Side-chain replacements in a minibinder against a Planococcaceae head-to-tail stopper

The target was a head-to-tail stopper protein from Planococcaceae, or possibly one domain of it: MSLRRLLIHSCTTVTPGQHIGETEYGKPIYKDVVKKNVPCRADLIQQTVTSDTYSTDSITKNMLFLGPDSLFDENTRFKEIRDKQGNVILEGSFVMEDSKPAYGKRRIHHHEITLKKESDSSG

The starting binder had 76 residues: SYIEDKIAETRALLRFAEELFSLLTKVIAFLERKLAAGEDVKETKRQLRISRNNRRKLAEGIAELRRQLRKYLAMA

The binder met the site with two helices. On helix 1, L13, F16, A17 and L20 lay across a patch that included target L3, L6, F65, H109 and H110, while L23, V27 and F30 followed the target strand from L44 to Q46. Helix 2 reached target R41 and M1. All structures and outcomes here came from computational prediction, and none was confirmed by experiment. Replacements were always in the binder, and the starting design served as the first running best.

1. F30Y/L65S changed both helices, replacing a ring that rested on target Q46 and a leucine that lay against target M1. The binder was predicted to hold the target about as tightly as the running best did, and the pair was not kept. Y30 found no lasting partner, and S65 only grazed target M1. Neither original contact seemed essential, although opposing effects of the two replacements could have cancelled.

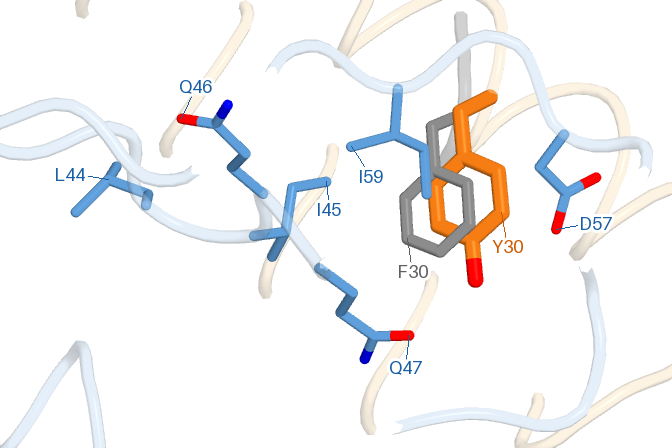
F30Y beside target L44, I45, Q46 and I59, with the old side chain in gray, the new one in orange and target residues in blue. Here and below, any dashes link polar atoms that lie close in one sampled model; a bond that most other predictions lack is treated as absent in the text.

2. F16H/A17Y altered neighbors on helix 1. F16 had nestled among target L3, L6, L7, F65, H109 and H110, and A17 had touched target L6. With both applied, binding was expected to weaken greatly, and the variant was dropped. It could not be placed reliably on the target, so its contacts were unknown. A more polar ring, added bulk at position 17, or both might have been responsible.

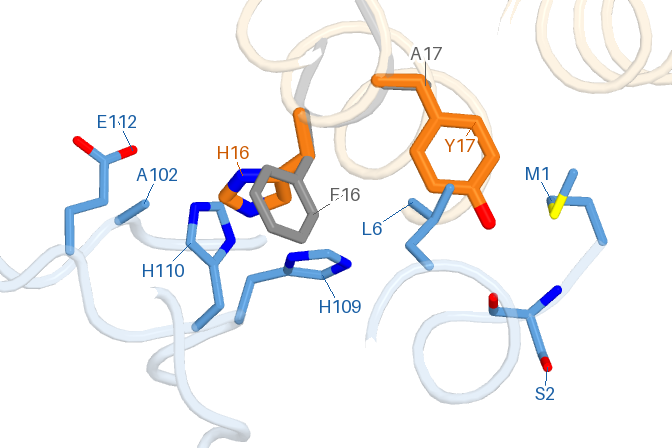
F16H/A17Y laid onto the earlier design's pose, near target L6, H109, H110 and E112.

3. G61V put a side chain on helix 2 where glycine had scarcely reached target M1. Against the running best, this variant won on predicted affinity and was carried forward. V61 pressed against target M1, while on helix 1, V27 gained target I45 and F30 gained target S58 and T60. Although L20 and L23 lost some contacts, valine probably helped by filling an empty space with nonpolar surface.

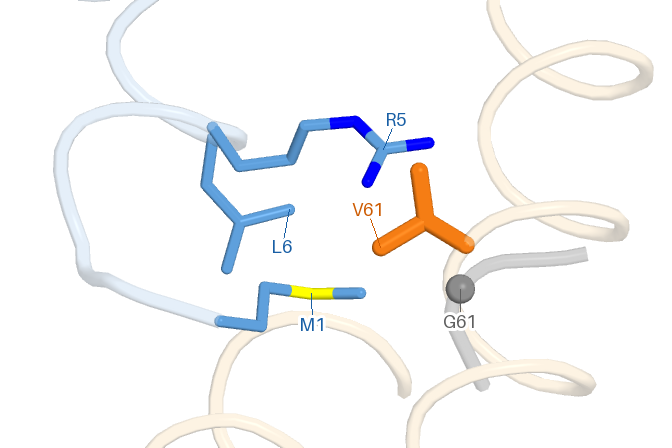
G61V with target M1, R5 and L6.

4. E19Y/V27A replaced a glutamate close to the like charge of target E112 and a valine lying on target L44, I45 and Q46. In modelled binding, the pair made the binder superior to the running best, and both replacements were kept. Y19 merely brushed target F65 and E112, A27 retained target I45, and L31 now reached target L44. Relief of charge repulsion and a closer fit along the strand were both plausible, but neither replacement was tested alone.

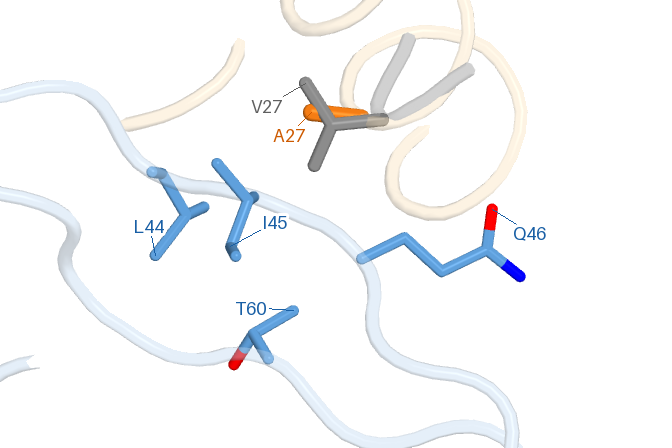
V27A with target L44, I45, Q46 and T60.

5. L13N placed an amide on helix 1 where leucine had rested on target S2 and L3. Judged against the running best, it conferred no clear change in predicted binding and was not adopted. N13 formed hydrogen bonds to target H109 and the backbone of target M1, and binder Q68 also bonded to that backbone. The polar contacts may have repaid the lost packing without exceeding it.

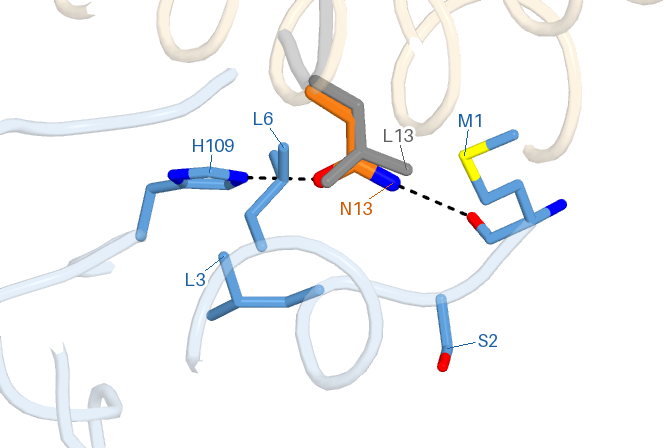
L13N with target M1, S2, L3 and H109.

6. F16M substituted a flexible chain for the ring seated among target L3, L6, F65, H109 and H110. Afterward the binder was predicted to hold on more loosely than the running best did, so F16 stayed. M16 kept those partners except target H109, and new polar contacts from binder D5 and E9 did not make up the difference. Methionine is hydrophobic, but it probably filled the pocket less fully than a rigid, flat ring.

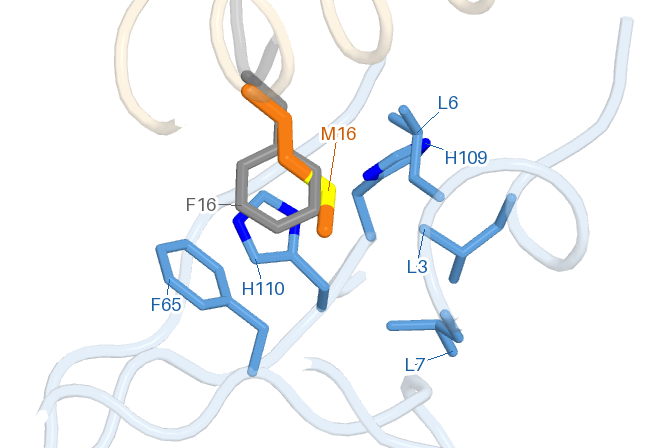
F16M among target L3, L6, F65, H109 and H110.

7. F16H, now alone, put a smaller, polar ring into the same pocket. Binding was expected to weaken sharply, and the running best stood. H16 packed only against target H109, while A17 lost target L6 and V61 lost target M1. Binder I50 and N54 found new partners, suggesting a shifted pose. Histidine was presumably a poor match for the pocket's leucines, and it needed no accompanying A17Y to cause a large loss.

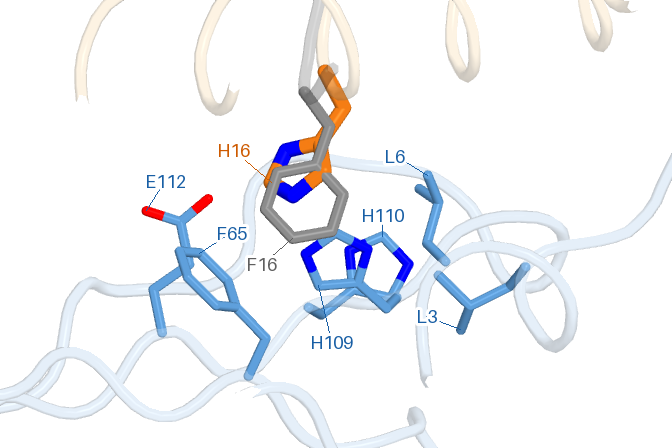
F16H with target L3, L6, F65, H109 and H110.

8. L13F/R33L enlarged the residue lying on target S2 and L3 and removed a helix 1 arginine that had hardly reached target Q46. Against the running best, the variant lost heavily on computed affinity and was discarded. F13 touched target M1, S2, L3 and H109, L33 had no stable partner, and V61 lost target M1. The ring may have crowded the target's N terminus, or losing the arginine may have mattered; the contacts did not settle this.

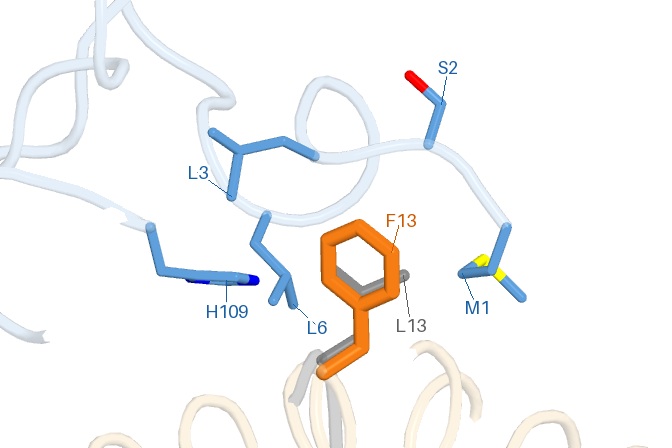
L13F with target M1, S2, L3 and H109.

9. F16Y added a hydroxyl to the ring held by target L3, L6, F65, H109 and H110. In predicted binding it left the binder far inferior to the running best, and it was rejected. Y16 packed against target F65 and H110 and formed hydrogen bonds to target H110 and E112, but left both leucines. A17, L20 and V61 also lost contacts. Satisfying the hydroxyl probably drew the ring away from its nonpolar seat.

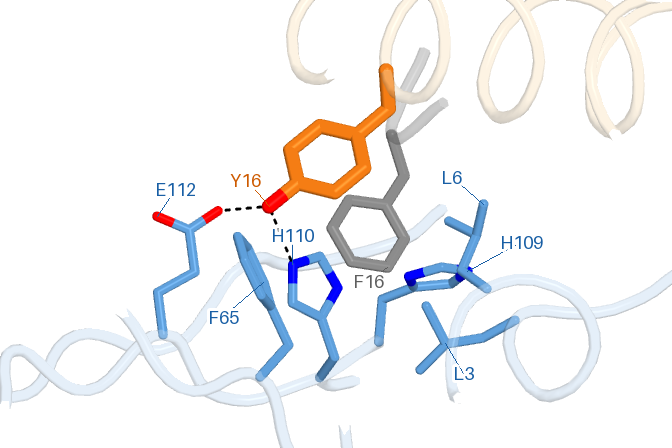
F16Y with target L3, L6, F65, H110 and E112.

10. F30N exchanged the ring spanning target Q46, S58 and T60 for a short amide. Compared with the running best, it conferred diminished binding in the prediction and was not kept. N30 only skimmed target Q46, and binder L31 and Q47 both lost target L44. Since Y30 had given up its contact without evident cost, asparagine's polarity or weak helix preference may have mattered more than that contact itself.

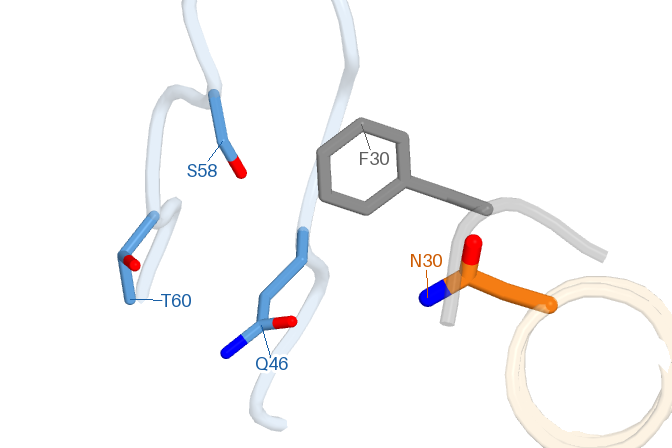
F30N with target Q46, S58 and T60.

11. A17K/F30L replaced the alanine against target L6 and the ring on target Q46, S58 and T60. The resulting binder was expected to grip far more loosely than the running best, and both replacements were set aside. No trustworthy pose emerged. A long, charged lysine beside a target leucine was a reasonable suspect, but its effect could not be separated from that of F30L.

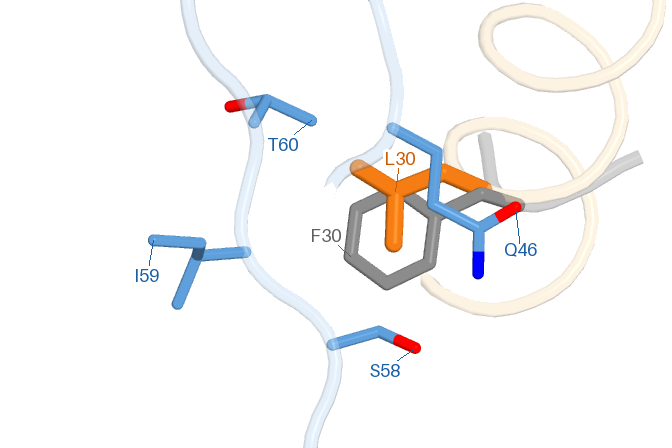
F30L laid onto the earlier design's pose, near target Q46, S58, I59 and T60.

12. L13I/F16H changed the leucine on target S2 and L3 together with the phenylalanine in the adjoining pocket. With the pair applied, modelled binding weakened greatly, and the running best remained. I13 made only glancing contacts. H16 lay against target F65 and H110 and formed hydrogen bonds to target H110 and E112, abandoning the leucines as Y16 had. F16H alone had caused a large loss, so little could be inferred about isoleucine.

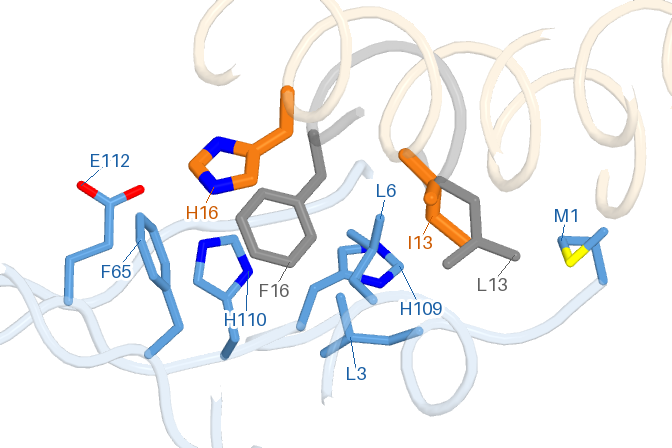
L13I/F16H with target M1, L3, L6, F65, H110 and E112.

13. A8L lengthened a side chain early in helix 1 that had just grazed target K105. Against the running best, the variant tied on predicted affinity and was not carried forward. L8 made no persistent contact with the target. The position probably lay too far toward the rim for extra hydrophobic surface to become buried.

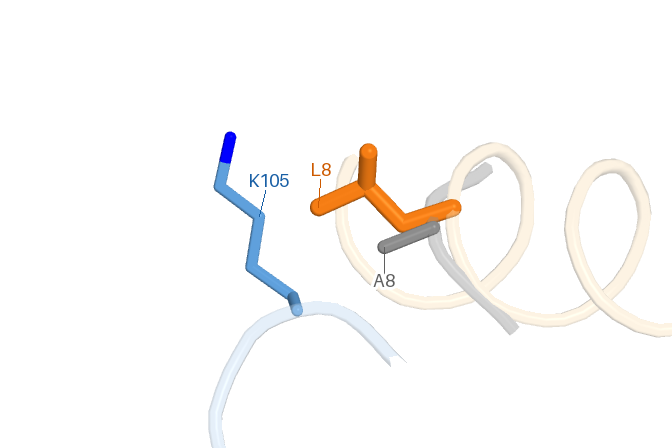
A8L with target K105.

14. L58T introduced a small hydroxyl-bearing residue on helix 2, where leucine had been only lightly touching target L6 and R41. In computed binding it made the binder superior to the running best, and it was kept. T58 formed a hydrogen bond to target R41. Binder N54 bonded to target D43 and the backbone of target A42, and I50 settled on target I89, although V61 lost target M1. Threonine likely suited this polar stretch and let helix 2 sit closer to it.

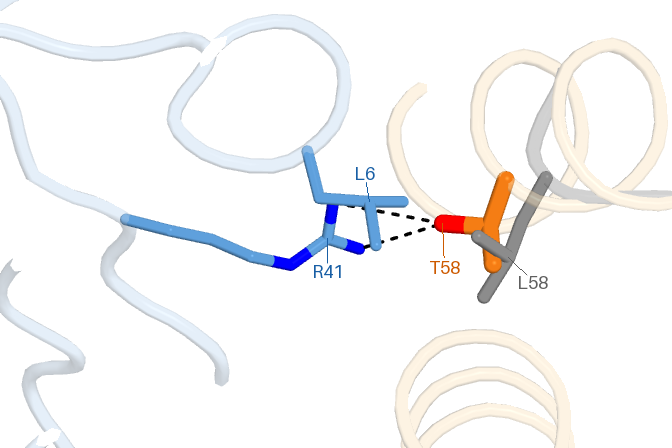
L58T with target L6 and R41.

15. F16I placed a branched aliphatic side chain where the ring had contacted target L3, L6, F65, H109 and H110. Judged against the running best, it was predicted to diminish binding and was dropped. I16 reached only target L6 and H110, while binder N54 and K57 picked up target I8. Like methionine, isoleucine cost less than the polar rings had, presumably because it preserved the nonpolar character while missing the shape.

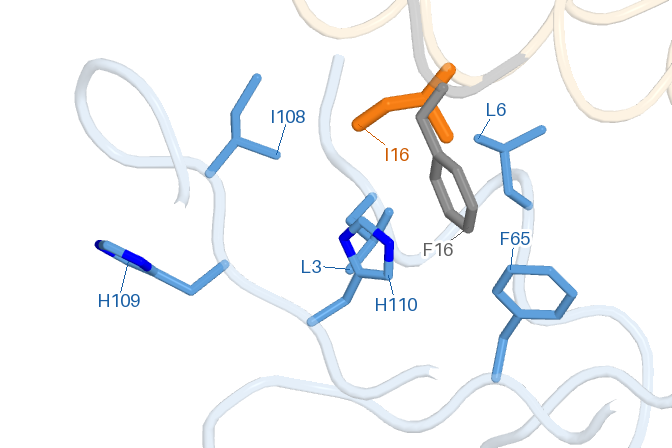
F16I among target L3, L6, F65, H109 and H110.

16. Y19R brought a positive charge to a position that had brushed target F65 and E112. The modelled binder held on about as tightly as the running best did, and Y19 was retained. R19 formed a salt bridge with target E112, while Q68 lost its bond to the backbone of target M1. Salt bridges near water often yield little because each charge must shed solvent, which may have applied here.

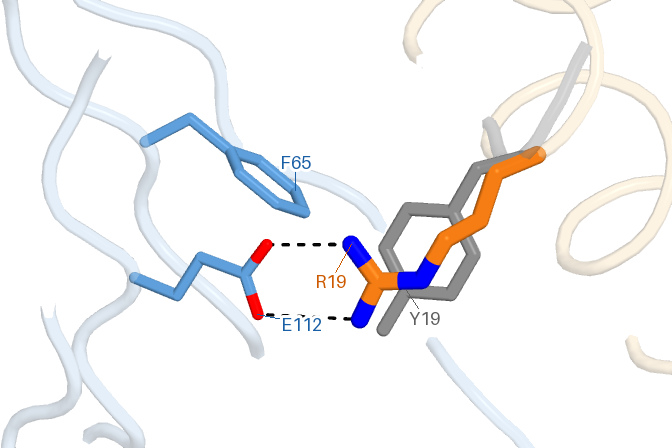
Y19R with target F65 and E112.

17. N54Y replaced the helix 2 amide that bonded to target D43 and the backbone of target A42. Binding was expected to persist essentially unchanged, and the replacement was not taken up. Y54 lay against target I8 and H9 and formed a hydrogen bond to the latter. Meanwhile L24 lost target D43, and binder R46 and I50 lost target I89. One set of contacts had apparently been traded for another of similar worth.

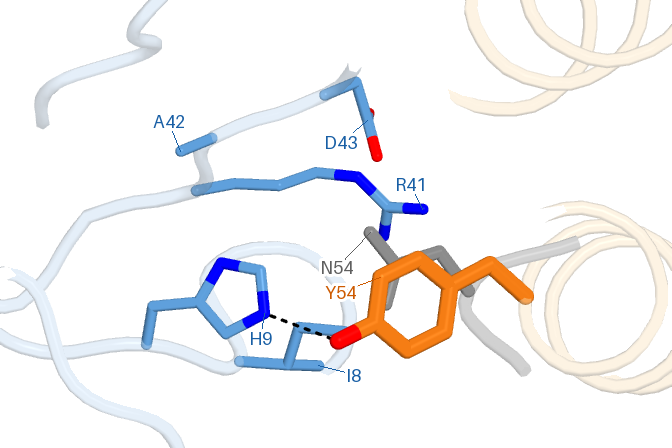
N54Y with target I8, H9, A42 and D43.

18. F30V shrank the side chain covering target Q46, S58 and T60. The variant drew level with the running best on computed affinity, so F30 stayed. V30 kept those partners and added target I59, while binder K26, A27 and L31 gained contacts nearby. Set beside the asparagine result, this suggested that nonpolar character counted for more here than a large ring.

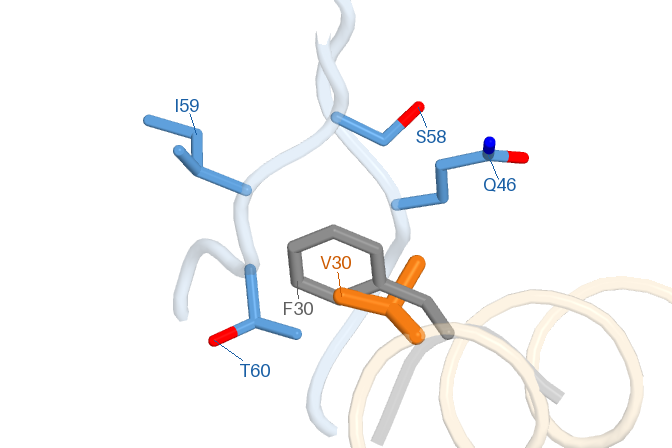
F30V with target Q46, S58, I59 and T60.

19. Q68G removed a side chain late in helix 2 that had formed a hydrogen bond to the backbone of target M1. Relative to the running best, it conferred no appreciable change in predicted binding and was not kept. G68 had no lasting target contact. A bond to a chain end, probably mobile and exposed to water, seemed to contribute little.

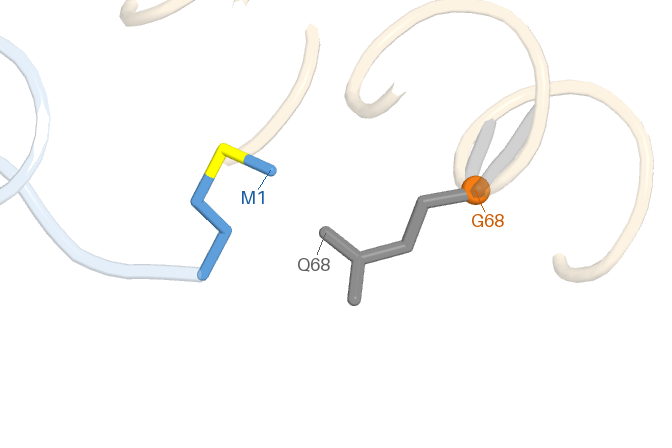
Q68G with target M1.

The best design overall was variant 14, which carried E19Y/V27A/L58T/G61V and was predicted to bind far better than the start: SYIEDKIAETRALLRFAEYLFSLLTKAIAFLERKLAAGEDVKETKRQLRISRNNRRKTAEVIAELRRQLRKYLAMA

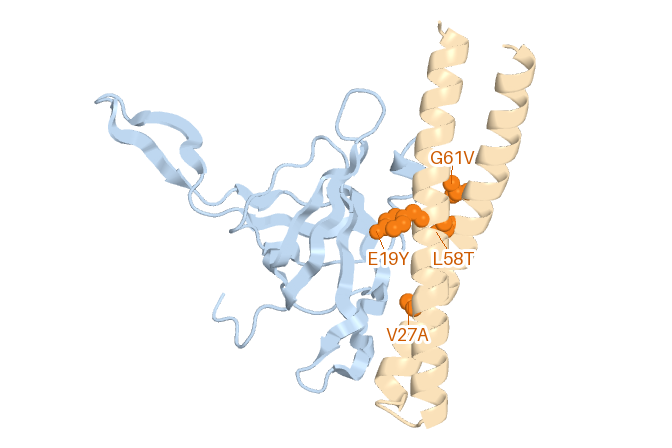
The whole final complex, with the target in pale blue, the binder in pale orange and the side chains of E19Y/V27A/L58T/G61V as orange spheres.

In this confidently modelled complex, the clearest preference was for phenylalanine at binder position 16, seated among target L3, L6, F65, H109 and H110. Methionine and isoleucine reduced predicted binding, and histidine and tyrosine reduced it greatly, even when they made hydrogen bonds. L13, A17 and L20 surrounded this anchor. Position 13 tolerated asparagine, whereas variants with larger residues at 13 or 17 fared very poorly, though always alongside another replacement.

Along target L44 to Q46, the predictions favored a nonpolar face of binder L23, A27, F30 and L31, with valine acceptable at position 30 and asparagine disfavored. The small A27 was favored jointly with removal of the negative charge facing target E112, where binder Y19 and R19 served about equally. On helix 2, the predictions favored a small polar T58 against target R41 and a hydrophobic V61, which finally rested on target R5 and L6. Binder positions 8, 54, 65 and 68 appeared tolerant of the replacements tried. Overall, the predictions favored preserving the phenylalanine anchor, avoiding polarity in its pocket and added bulk beside it, and matching the target's polar strand with compact hydrogen-bonding side chains.